The target is P2-like prophage tail protein X from Oceanospirillales.

Target sequence: MTTVVTSQQGDTVDLICHRYGGTSDDVIAVYALNSGLCILGPVLPLGTRVTLPDFSTTASEQTNDTMLQLWD

Starting antibody Fv, numbered sequentially along each chain: VH: EVQLVESGGGLVQPGGSLRLSCAASGYTFSVYYMNWVRQAPGKGLEWVGRIFPAASSTQYSGKFKGRFTISADTSKNTAYLQMNSLRAEDTAVYYCARLQFQRNGDSSVWGQGTLVTVSS VL: DIQMTQSPSSLSASVGDRVTITCRSSQSLLNDYGINFLEWYQQKPGKAPKLLIYKASNLQSGVPSRFSGSGSGTDFTLTISSLQPEDFATYYCFQYYSSPRTFGQGTKVEIK

In silico complex, binder last:
């Protein structure tokens, strides 16, 4: 199963990979999962929906756990 | 149920070639990395490489210096390990595995392995 | 490449003993979001490896609670709080922080 995330201002696919627990090795896999993404250029428009490969579940859980720890 | 079944192992002479197959079922094959891992008799686990089938994107351990090639056929839900210029130290059980699939407690999935013996 | 060094290479223990296995990576496995890209596997003779611990400290579903993982960055520990007969096996740490992915050399846990 894969996860869909939304790009932030100034995001590249590489930055999104690192944010969600991947590396630069995953960039080609992300482009394969998202037809037409490369046409948008290296810096993605704000709010671009990006489907991530199998590292994305870990990153989603990480983000939620980190926020809870900081506010408790 | 996710299942991985390796095949194609056997006895081969040094310098020979062999292609291993990993038949996958129970999930969308094209959008998850497939890994090859080997284990020489009495030795530890060694990562060989992986493929993202939808993109044919591969990464390898440098130890194999282009002798091994990983490929996939998404129409057959099958990954392959092509091994060329085989040496005695390539004798091992070869596993295919779906690693780093940890969504909500899902485990890694391994095949049962296929033995490759490189001997005169 | 990230080297993974386990200690000890083997150990003998009795049923009921507390067992501790360490794994050291040559580079930090901790990302900017607080996740360690480290797994622990158990392997019994003639069987494929079985995942025990993911993200250094998370117990995989179906794994007994006597197993635990700890550590961060470069130093990691697998602990078995009370060794059971079925726990005699070889244990491997595995990093998936970067390519190539690498295993530790393994720690064999034997009956005393």
């Amino acid at each position: 199963m894969t996860t869909v995330v939304t790009s932030q201002q100034g995001d590249t696919v590489d930055l999104i990979c690192h944010r969600y627990g991947g590396t630069s090795d995953d960039v080609i896999a992300v482009y394969a999962l998202n037809s037409g993404l490369c046409i948008l250029g290296p810096v993605l428009p704000l709010g671009t929906r990006v489907t991530l490969p199998d590292f994305s579940t870990t990153a989603s859980e990480q983000t939620n756990d980190t926020m809870l720890q900081l506010w408790d | 149920e996710v299942q991985l079944v390796e095949s194609g192992g056997g006895l081969v002479q040094p310098g020979g070639s062999l292609r291993l197959s990993c038949a996958a079922s129970g999930y969308t094959f094209s959008v998850y990395y497939m890994n090859w891992v080997r284990q020489a008799p009495g030795k530890g686990l060694e990562w060989v490489g992986r493929i993202f089938p939808a993109a044919s994107s591969t990464q390898y351990s440098g130890k194999f210096k282009g002798r091994f090639t990983i490929s996939a056929d998404t129409s057959k839900n099958t990954a392959y390990l092509q091994m060329n210029s085989l040496r005695a130290e390539d004798t091992a059980v070869y596993y295919c595995a779906r690693l780093q699939f940890q969504r909500n407690g899902d485990s890694s999935v391994w095949g049962q392995g296929t033995l490759v013996t490189v001997s005169s | 490449d990230i080297q993974m060094t386990q200690s000890p290479s083997s150990l003998s223990a009795s049923v009921g003993d507390r067992v501790t296995i360490t794994c050291r990576s040559s580079q930090s496995l901790l990302n900017d979001y607080g996740i360690n890209f480290l797994e622990w596997y158990q392997q019994k003779p003639g069987k494929a490896p079985k995942l025990l611990i993911y993200k250094a400290s998370n117990l995989q579903s179906g794994v007994p609670s006597r197993f635990s993982g700890s550590g961060s960055g470069t130093d990691f520990t697998l602990t078995i709080s009370s060794l059971q007969p079925e726990d005699f096996a070889t244990y491997y740490c595995f990093q998936y922080y970067s390519s190539p992915r690498t295993f530790g050399q393994g720690t064999k846990v034997e009956i005393k």

All structures and effects on binding here are computed, not measured, and may be mistaken.

The first variant changes heavy-chain Phe52 to Ala and heavy-chain Arg103 to Leu. It is predicted to bind the target far more loosely than the start. Phe52, in CDR-H2, rests against target Ala29, Leu33 and Pro53, whereas Arg103, in CDR-H3, only grazes the target's N-terminus and Thr57. The variant has no reliable pose. Losing the ring's hydrophobic contact is a likely cause, though the pair cannot be separated here. Both changes are dropped.

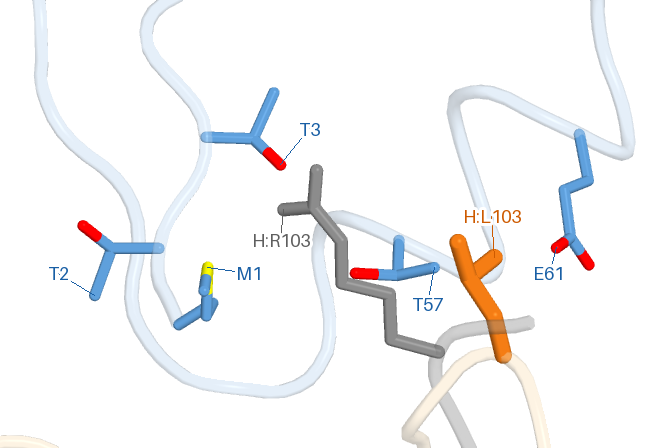
Heavy-chain Arg103 to Leu, laid onto the earlier pose, with the old side chain gray, the new one orange and target Met1, Thr2, Thr3 and Thr57 blue. Dashes in these pictures mark polar contacts in a single prediction; some don't hold up in repeat predictions, and the text doesn't count them.

After changing heavy-chain Val31 to Ser, the modelled interface is about as stable as before. Valine, in CDR-H1, leans on target Leu33, while serine just brushes Leu33 and Thr2. A new hydrogen bond from heavy-chain Gln59 to the backbone of target Asp25 may offset the lost packing. The start remains the best design so far.

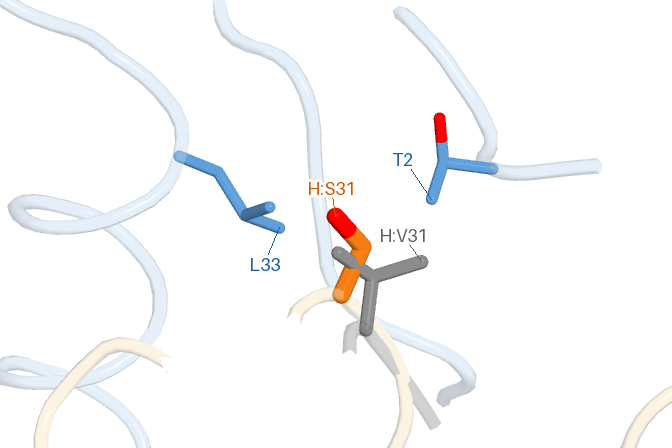
Heavy-chain Val31 to Ser, beside target Thr2 and Leu33.

There is reason to expect that changing heavy-chain Arg50 to Leu and light-chain Tyr97 to Leu makes binding weaker. Arg50, in CDR-H2, forms a salt bridge with target Asp26, and Tyr97, in CDR-L3, hardly reaches target Thr23. The variant cannot be placed with confidence, but leucine cannot pair with a carboxylate, so suspicion falls on the missing arginine. The pair is set aside.

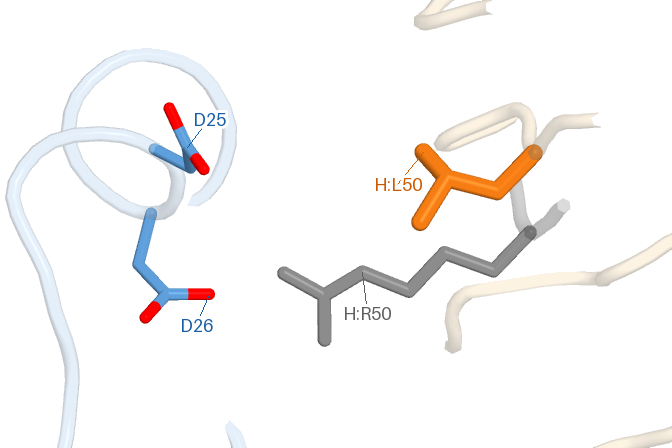
Heavy-chain Arg50 to Leu, near target Asp25 and Asp26.

In CDR-L3, changing light-chain Ser99 to Asp and light-chain Arg101 to Met appears highly detrimental to predicted binding. Arg101 makes a salt bridge with target Asp25, which Ser99 lightly touches. No dependable pose emerges for the variant. Together the changes remove a positive charge and add a negative one beside an acidic residue, which could turn attraction into repulsion. Neither is kept.

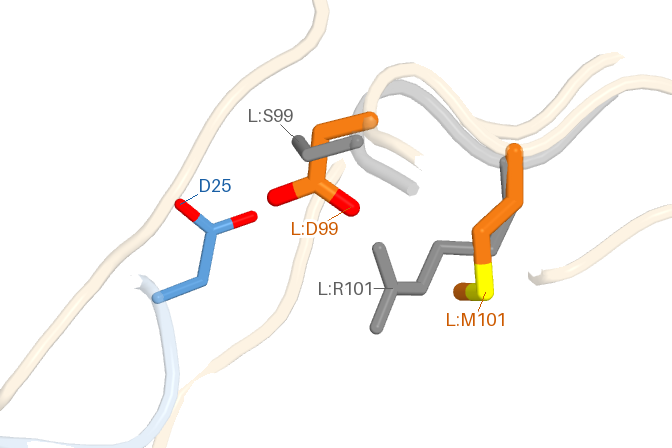
Light-chain Ser99 to Asp and Arg101 to Met, laid onto the earlier pose beside target Asp25.

Following a change of light-chain Arg101 to Lys, the binder is expected to bind about as strongly as before. Lysine preserves the salt bridge with target Asp25, and light-chain Tyr96 and Ser99 gain hydrogen bonds to target Ser56 and Asp25, respectively. The position seems to need a positive charge more than arginine's particular shape. With no clear gain, Arg101 stays.

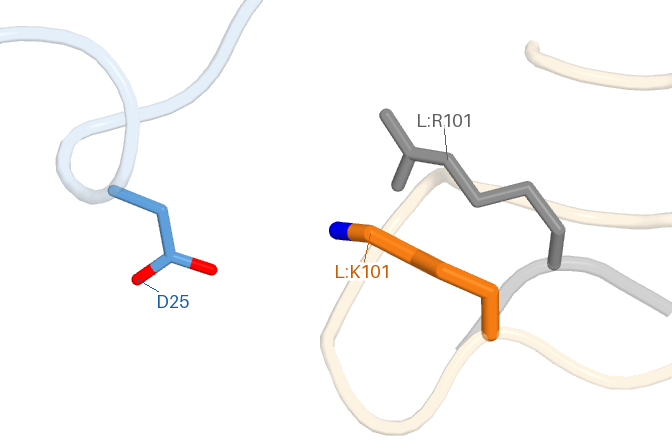
Light-chain Arg101 to Lys, next to target Asp25.

As a result of changing heavy-chain Phe52 to Leu alone, predicted affinity decreases. The variant's pose is too uncertain to show what replaces the ring's contacts with target Ala29, Leu33 and Pro53. Leucine is hydrophobic too, so this patch probably calls for the breadth or flatness of a ring as well. Phe52 is retained.

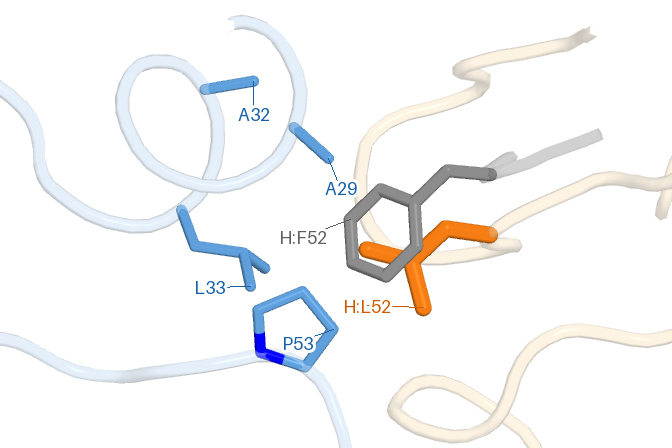
Heavy-chain Phe52 to Leu, among target Ala29, Ala32, Leu33 and Pro53.

As for heavy-chain Val31 to Ser combined with light-chain Ser99 to Ala, the variant is predicted to bind much like the start. Ser31 again loosens the contact with target Leu33, and Ala99, like the serine it replaces, only skims target Asp25. Heavy-chain Gln59 gains a hydrogen bond to that aspartate, while heavy-chain Ser57 loses its packing against target Ile28. Both changed positions seem to tolerate small side chains, but neither change is adopted.

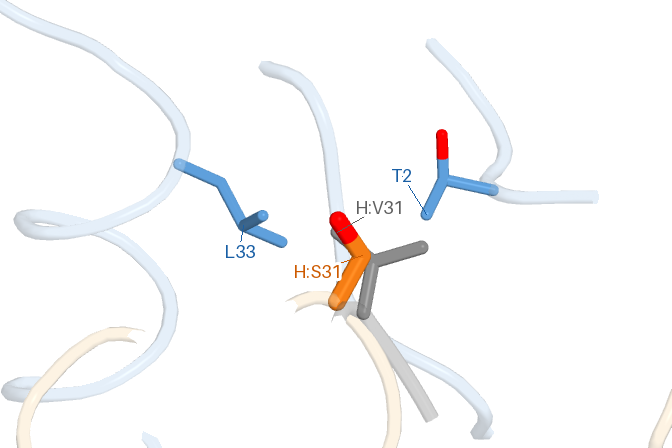
Heavy-chain Val31 to Ser, with target Thr2 and Leu33.

After changing heavy-chain Ser57 to Asp and light-chain Tyr97 to Leu, the modelled interface is plausibly more stable. The direct contacts do not explain why: Asp57, in CDR-H2, lies against target Ile28 as serine does, and Leu97 still only grazes target Thr23. The gains are elsewhere in the heavy chain, where Tyr33 now meets target Ala29, Gln59 hydrogen-bonds to target Asp25, and Arg50 bonds to that aspartate's backbone. Either change may help the loops settle. Both are carried forward in the new best design so far.

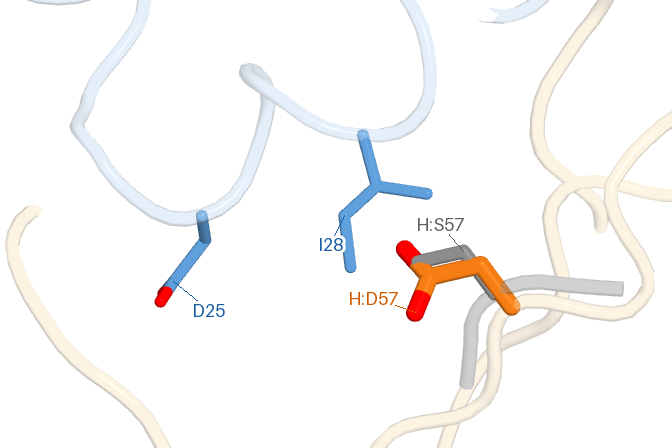
Heavy-chain Ser57 to Asp, near target Asp25 and Ile28.

There is reason to expect that changing light-chain Tyr33 to Phe makes binding stronger. This CDR-L1 ring lies against target His18 and Arg19, and without its hydroxyl it also reaches Leu15 on the same helix. A less polar ring plausibly suits that leucine and costs less to remove from water. This variant becomes the best design so far.

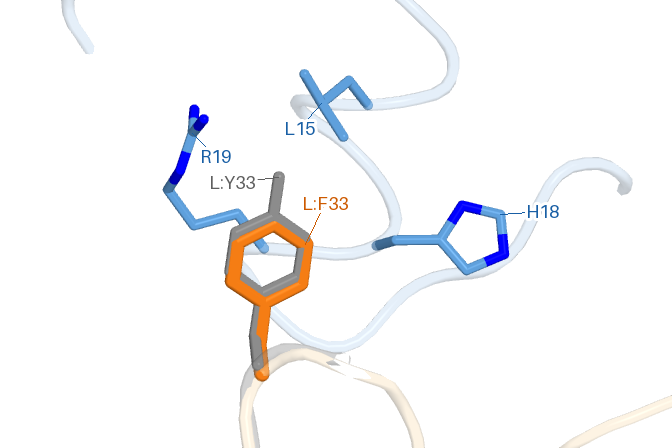
Light-chain Tyr33 to Phe, alongside target Leu15, His18 and Arg19.

In CDR-H3, changing heavy-chain Phe101 to Tyr and heavy-chain Arg103 to Tyr appears detrimental to predicted binding. Phe101 only brushes target Asp54 and Thr57, whereas Tyr101 makes a backbone-to-backbone hydrogen bond with Thr57. Tyr103 keeps arginine's contact with target Met1 and adds Glu61, and light-chain Tyr54 hydrogen-bonds to target Thr58. However, heavy-chain Arg98 loses its salt bridge with target Asp54, which may outweigh these gains. The variant is discarded.

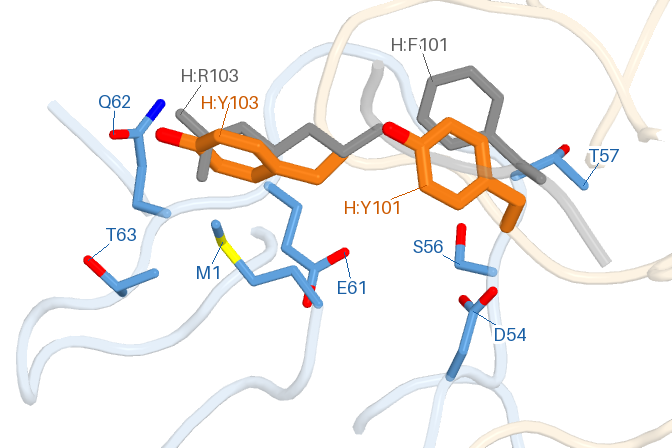
Heavy-chain Phe101 to Tyr and Arg103 to Tyr, with target Met1, Asp54, Thr57 and Glu61.

Following the CDR-L1 changes light-chain Asn31 to Glu and light-chain Ile35 to Tyr, the binder is predicted to bind more weakly. Glu31 lacks asparagine's hydrogen bond to the backbone of target His18. Where isoleucine makes only glancing contact, Tyr35 bonds to the backbone of target Arg19 and presses on Tyr20 and Gly21. Heavy-chain Phe101 and light-chain Lys55 gain contacts too, but heavy-chain Arg98 again loses its bridge to target Asp54. The lost polar contacts may be worth more than the new ones, and neither change stays.

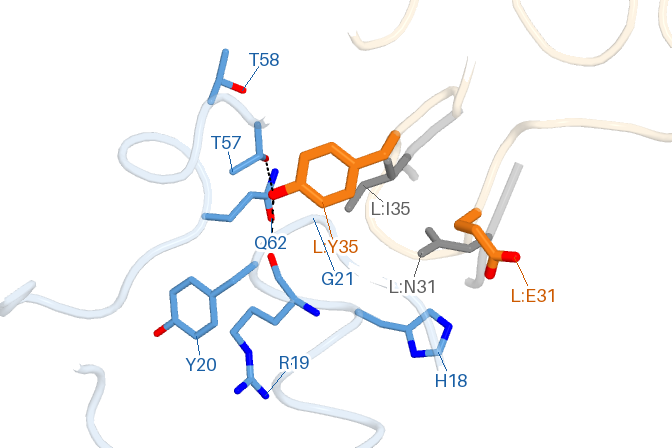
Light-chain Asn31 to Glu and Ile35 to Tyr, near target His18, Arg19, Tyr20 and Gly21.

As a result of changing heavy-chain Arg103 to Gln and light-chain Asn31 to Ser, computed affinity decreases sharply. Gln103 trades packing against target Met1 for a hydrogen bond to Thr3 and contact with Thr58. The shorter Ser31 loses the bond to target His18 and finds no lasting partner. The salt bridge from heavy-chain Arg98 to target Asp54 also disappears. Its repeated loss suggests that it matters, though neither change can be blamed alone. Both are dropped.

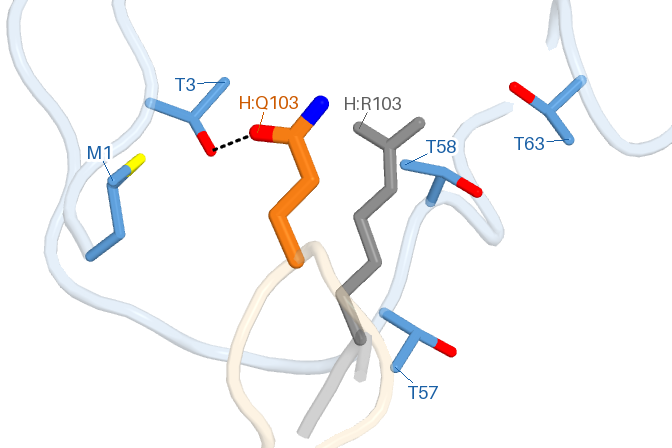
Heavy-chain Arg103 to Gln, with target Met1, Thr3 and Thr58.

As for heavy-chain Val31 to Glu together with heavy-chain Tyr32 to Ser, the variant is predicted to bind more tightly. Glu31 maintains valine's packing against target Leu33, presumably through its methylene groups. Tyr32 covers target Met1 and Asp54 and bonds to the Met1 backbone, while Ser32 exchanges all this for a hydrogen bond to Asp54. A small donor may suit that carboxylate better than a bulky ring, although the credit belongs to the pair. Both changes enter the best design so far.

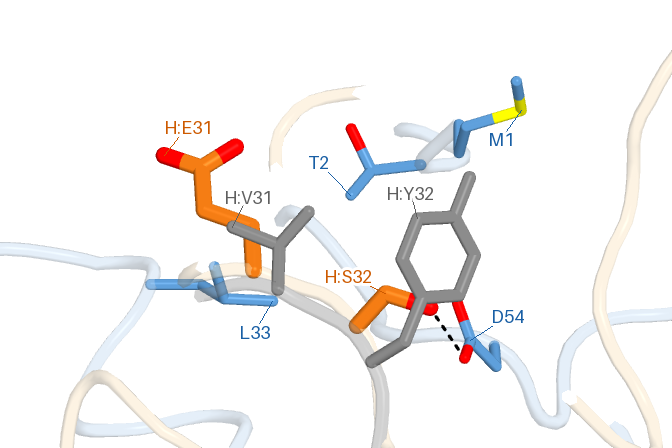
Heavy-chain Val31 to Glu and Tyr32 to Ser, beside target Met1, Leu33 and Asp54.

After changing heavy-chain Ser32 to Leu and heavy-chain Leu99 to Ile, the modelled interface is plausibly less stable. Leu32 touches target Met1 and Asp54 but cannot supply serine's hydrogen bond. In CDR-H3, Ile99 loses leucine's faint contact with Asp54, and heavy-chain Phe101 stops packing there. New contacts from heavy-chain Gln102 and light-chain Lys55 seem not to compensate. This fits the idea that target Asp54 prefers a polar partner, and Ser32 and Leu99 remain.

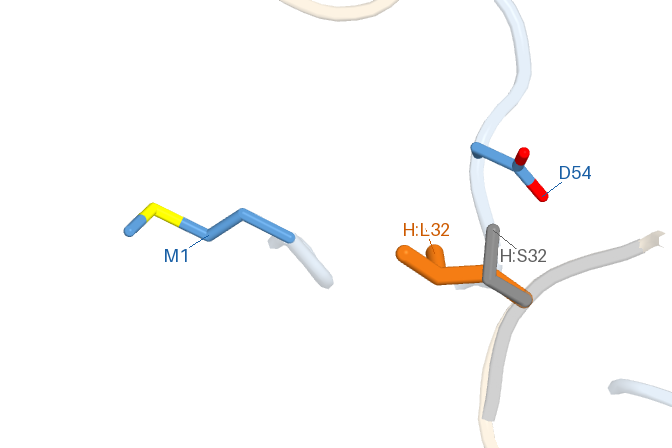
Heavy-chain Ser32 to Leu, next to target Met1 and Asp54.

There is reason to expect that changing light-chain Phe37 to Tyr makes binding neither stronger nor weaker. Either ring at this CDR-L1 position lies across target Gly21, Gly22 and Thr23. Tyrosine adds a hydrogen bond to the Gly22 backbone, which may only repay the cost of taking its hydroxyl out of water. Phe37 is kept.

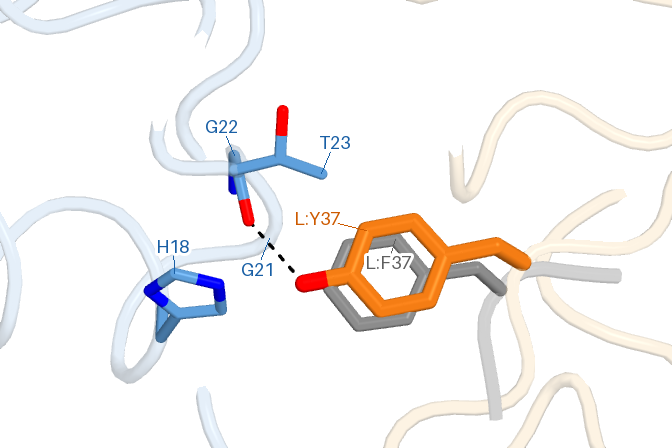
Light-chain Phe37 to Tyr, by target Gly21, Gly22 and Thr23.

Changing heavy-chain Gln102 to His appears inconsequential for predicted binding. Glutamine, in CDR-H3, hydrogen-bonds to the backbone of target Thr57, while histidine rests against neighbouring Ser56. The exchange seems roughly even, and Gln102 stays.

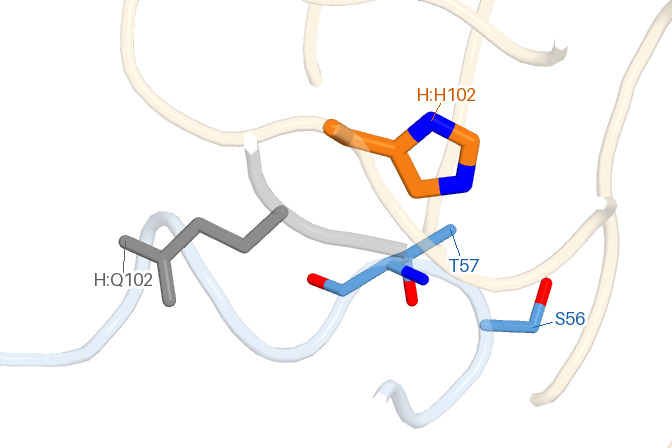
Heavy-chain Gln102 to His near target Ser56 and Thr57, with the old binder laid onto the new pose.

The best design overall carries heavy-chain Val31 to Glu, Tyr32 to Ser and Ser57 to Asp, with light-chain Tyr33 to Phe and Tyr97 to Leu. It is predicted to bind far better than the start, and its interface is modelled with confidence.

Final sequence: VH: EVQLVESGGGLVQPGGSLRLSCAASGYTFSESYMNWVRQAPGKGLEWVGRIFPAASDTQYSGKFKGRFTISADTSKNTAYLQMNSLRAEDTAVYYCARLQFQRNGDSSVWGQGTLVTVSS VL: DIQMTQSPSSLSASVGDRVTITCRSSQSLLNDFGINFLEWYQQKPGKAPKLLIYKASNLQSGVPSRFSGSGSGTDFTLTISSLQPEDFATYYCFQYLSSPRTFGQGTKVEIK

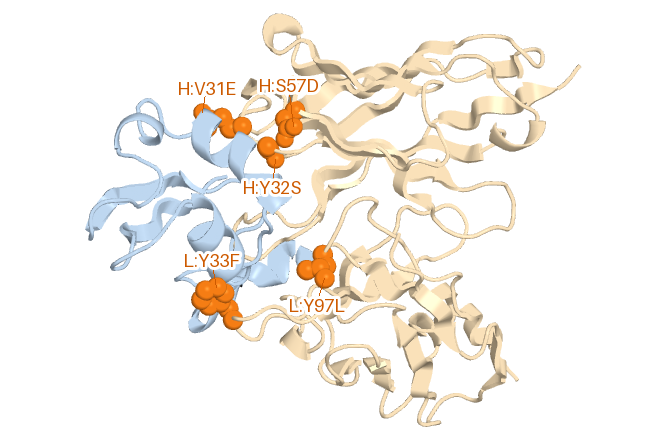
The whole final complex, with the target pale blue, the binder pale orange and the side chains that differ from the start as orange spheres.

Against this target, the predictions favor positive charges facing its aspartates. Heavy-chain Arg50 pairs with target Asp26, and heavy-chain Arg98 with target Asp54. Near target Asp25, light-chain position 101 accepts Arg or Lys, although its salt bridge is not among the final contacts, where heavy-chain Gln59 hydrogen-bonds to that aspartate. Other hydrogen bonds worth preserving run from heavy-chain Tyr33 to target Asp26, from the small heavy-chain Ser32 to target Asp54, and from light-chain Asn31 to the backbone of target His18.

On the nonpolar patches, the predictions favor phenylalanine: at heavy-chain position 52 against target Ala29, Leu33 and Pro53, and at light-chain position 33 beside target Leu15. Light-chain position 37 takes Phe or Tyr about equally. Heavy-chain Glu31 with Ser32, and heavy-chain Asp57 with light-chain Leu97, are supported only as pairs.

The predictions argue against shrinking heavy-chain Phe52 or giving the target's aspartates nonpolar partners in place of charged or polar ones. Replacing heavy-chain Arg103 or light-chain Asn31 also calls for caution, although neither is tested alone. Above all, they discourage bulkier side chains that add contacts at the expense of the salt bridge between heavy-chain Arg98 and target Asp54.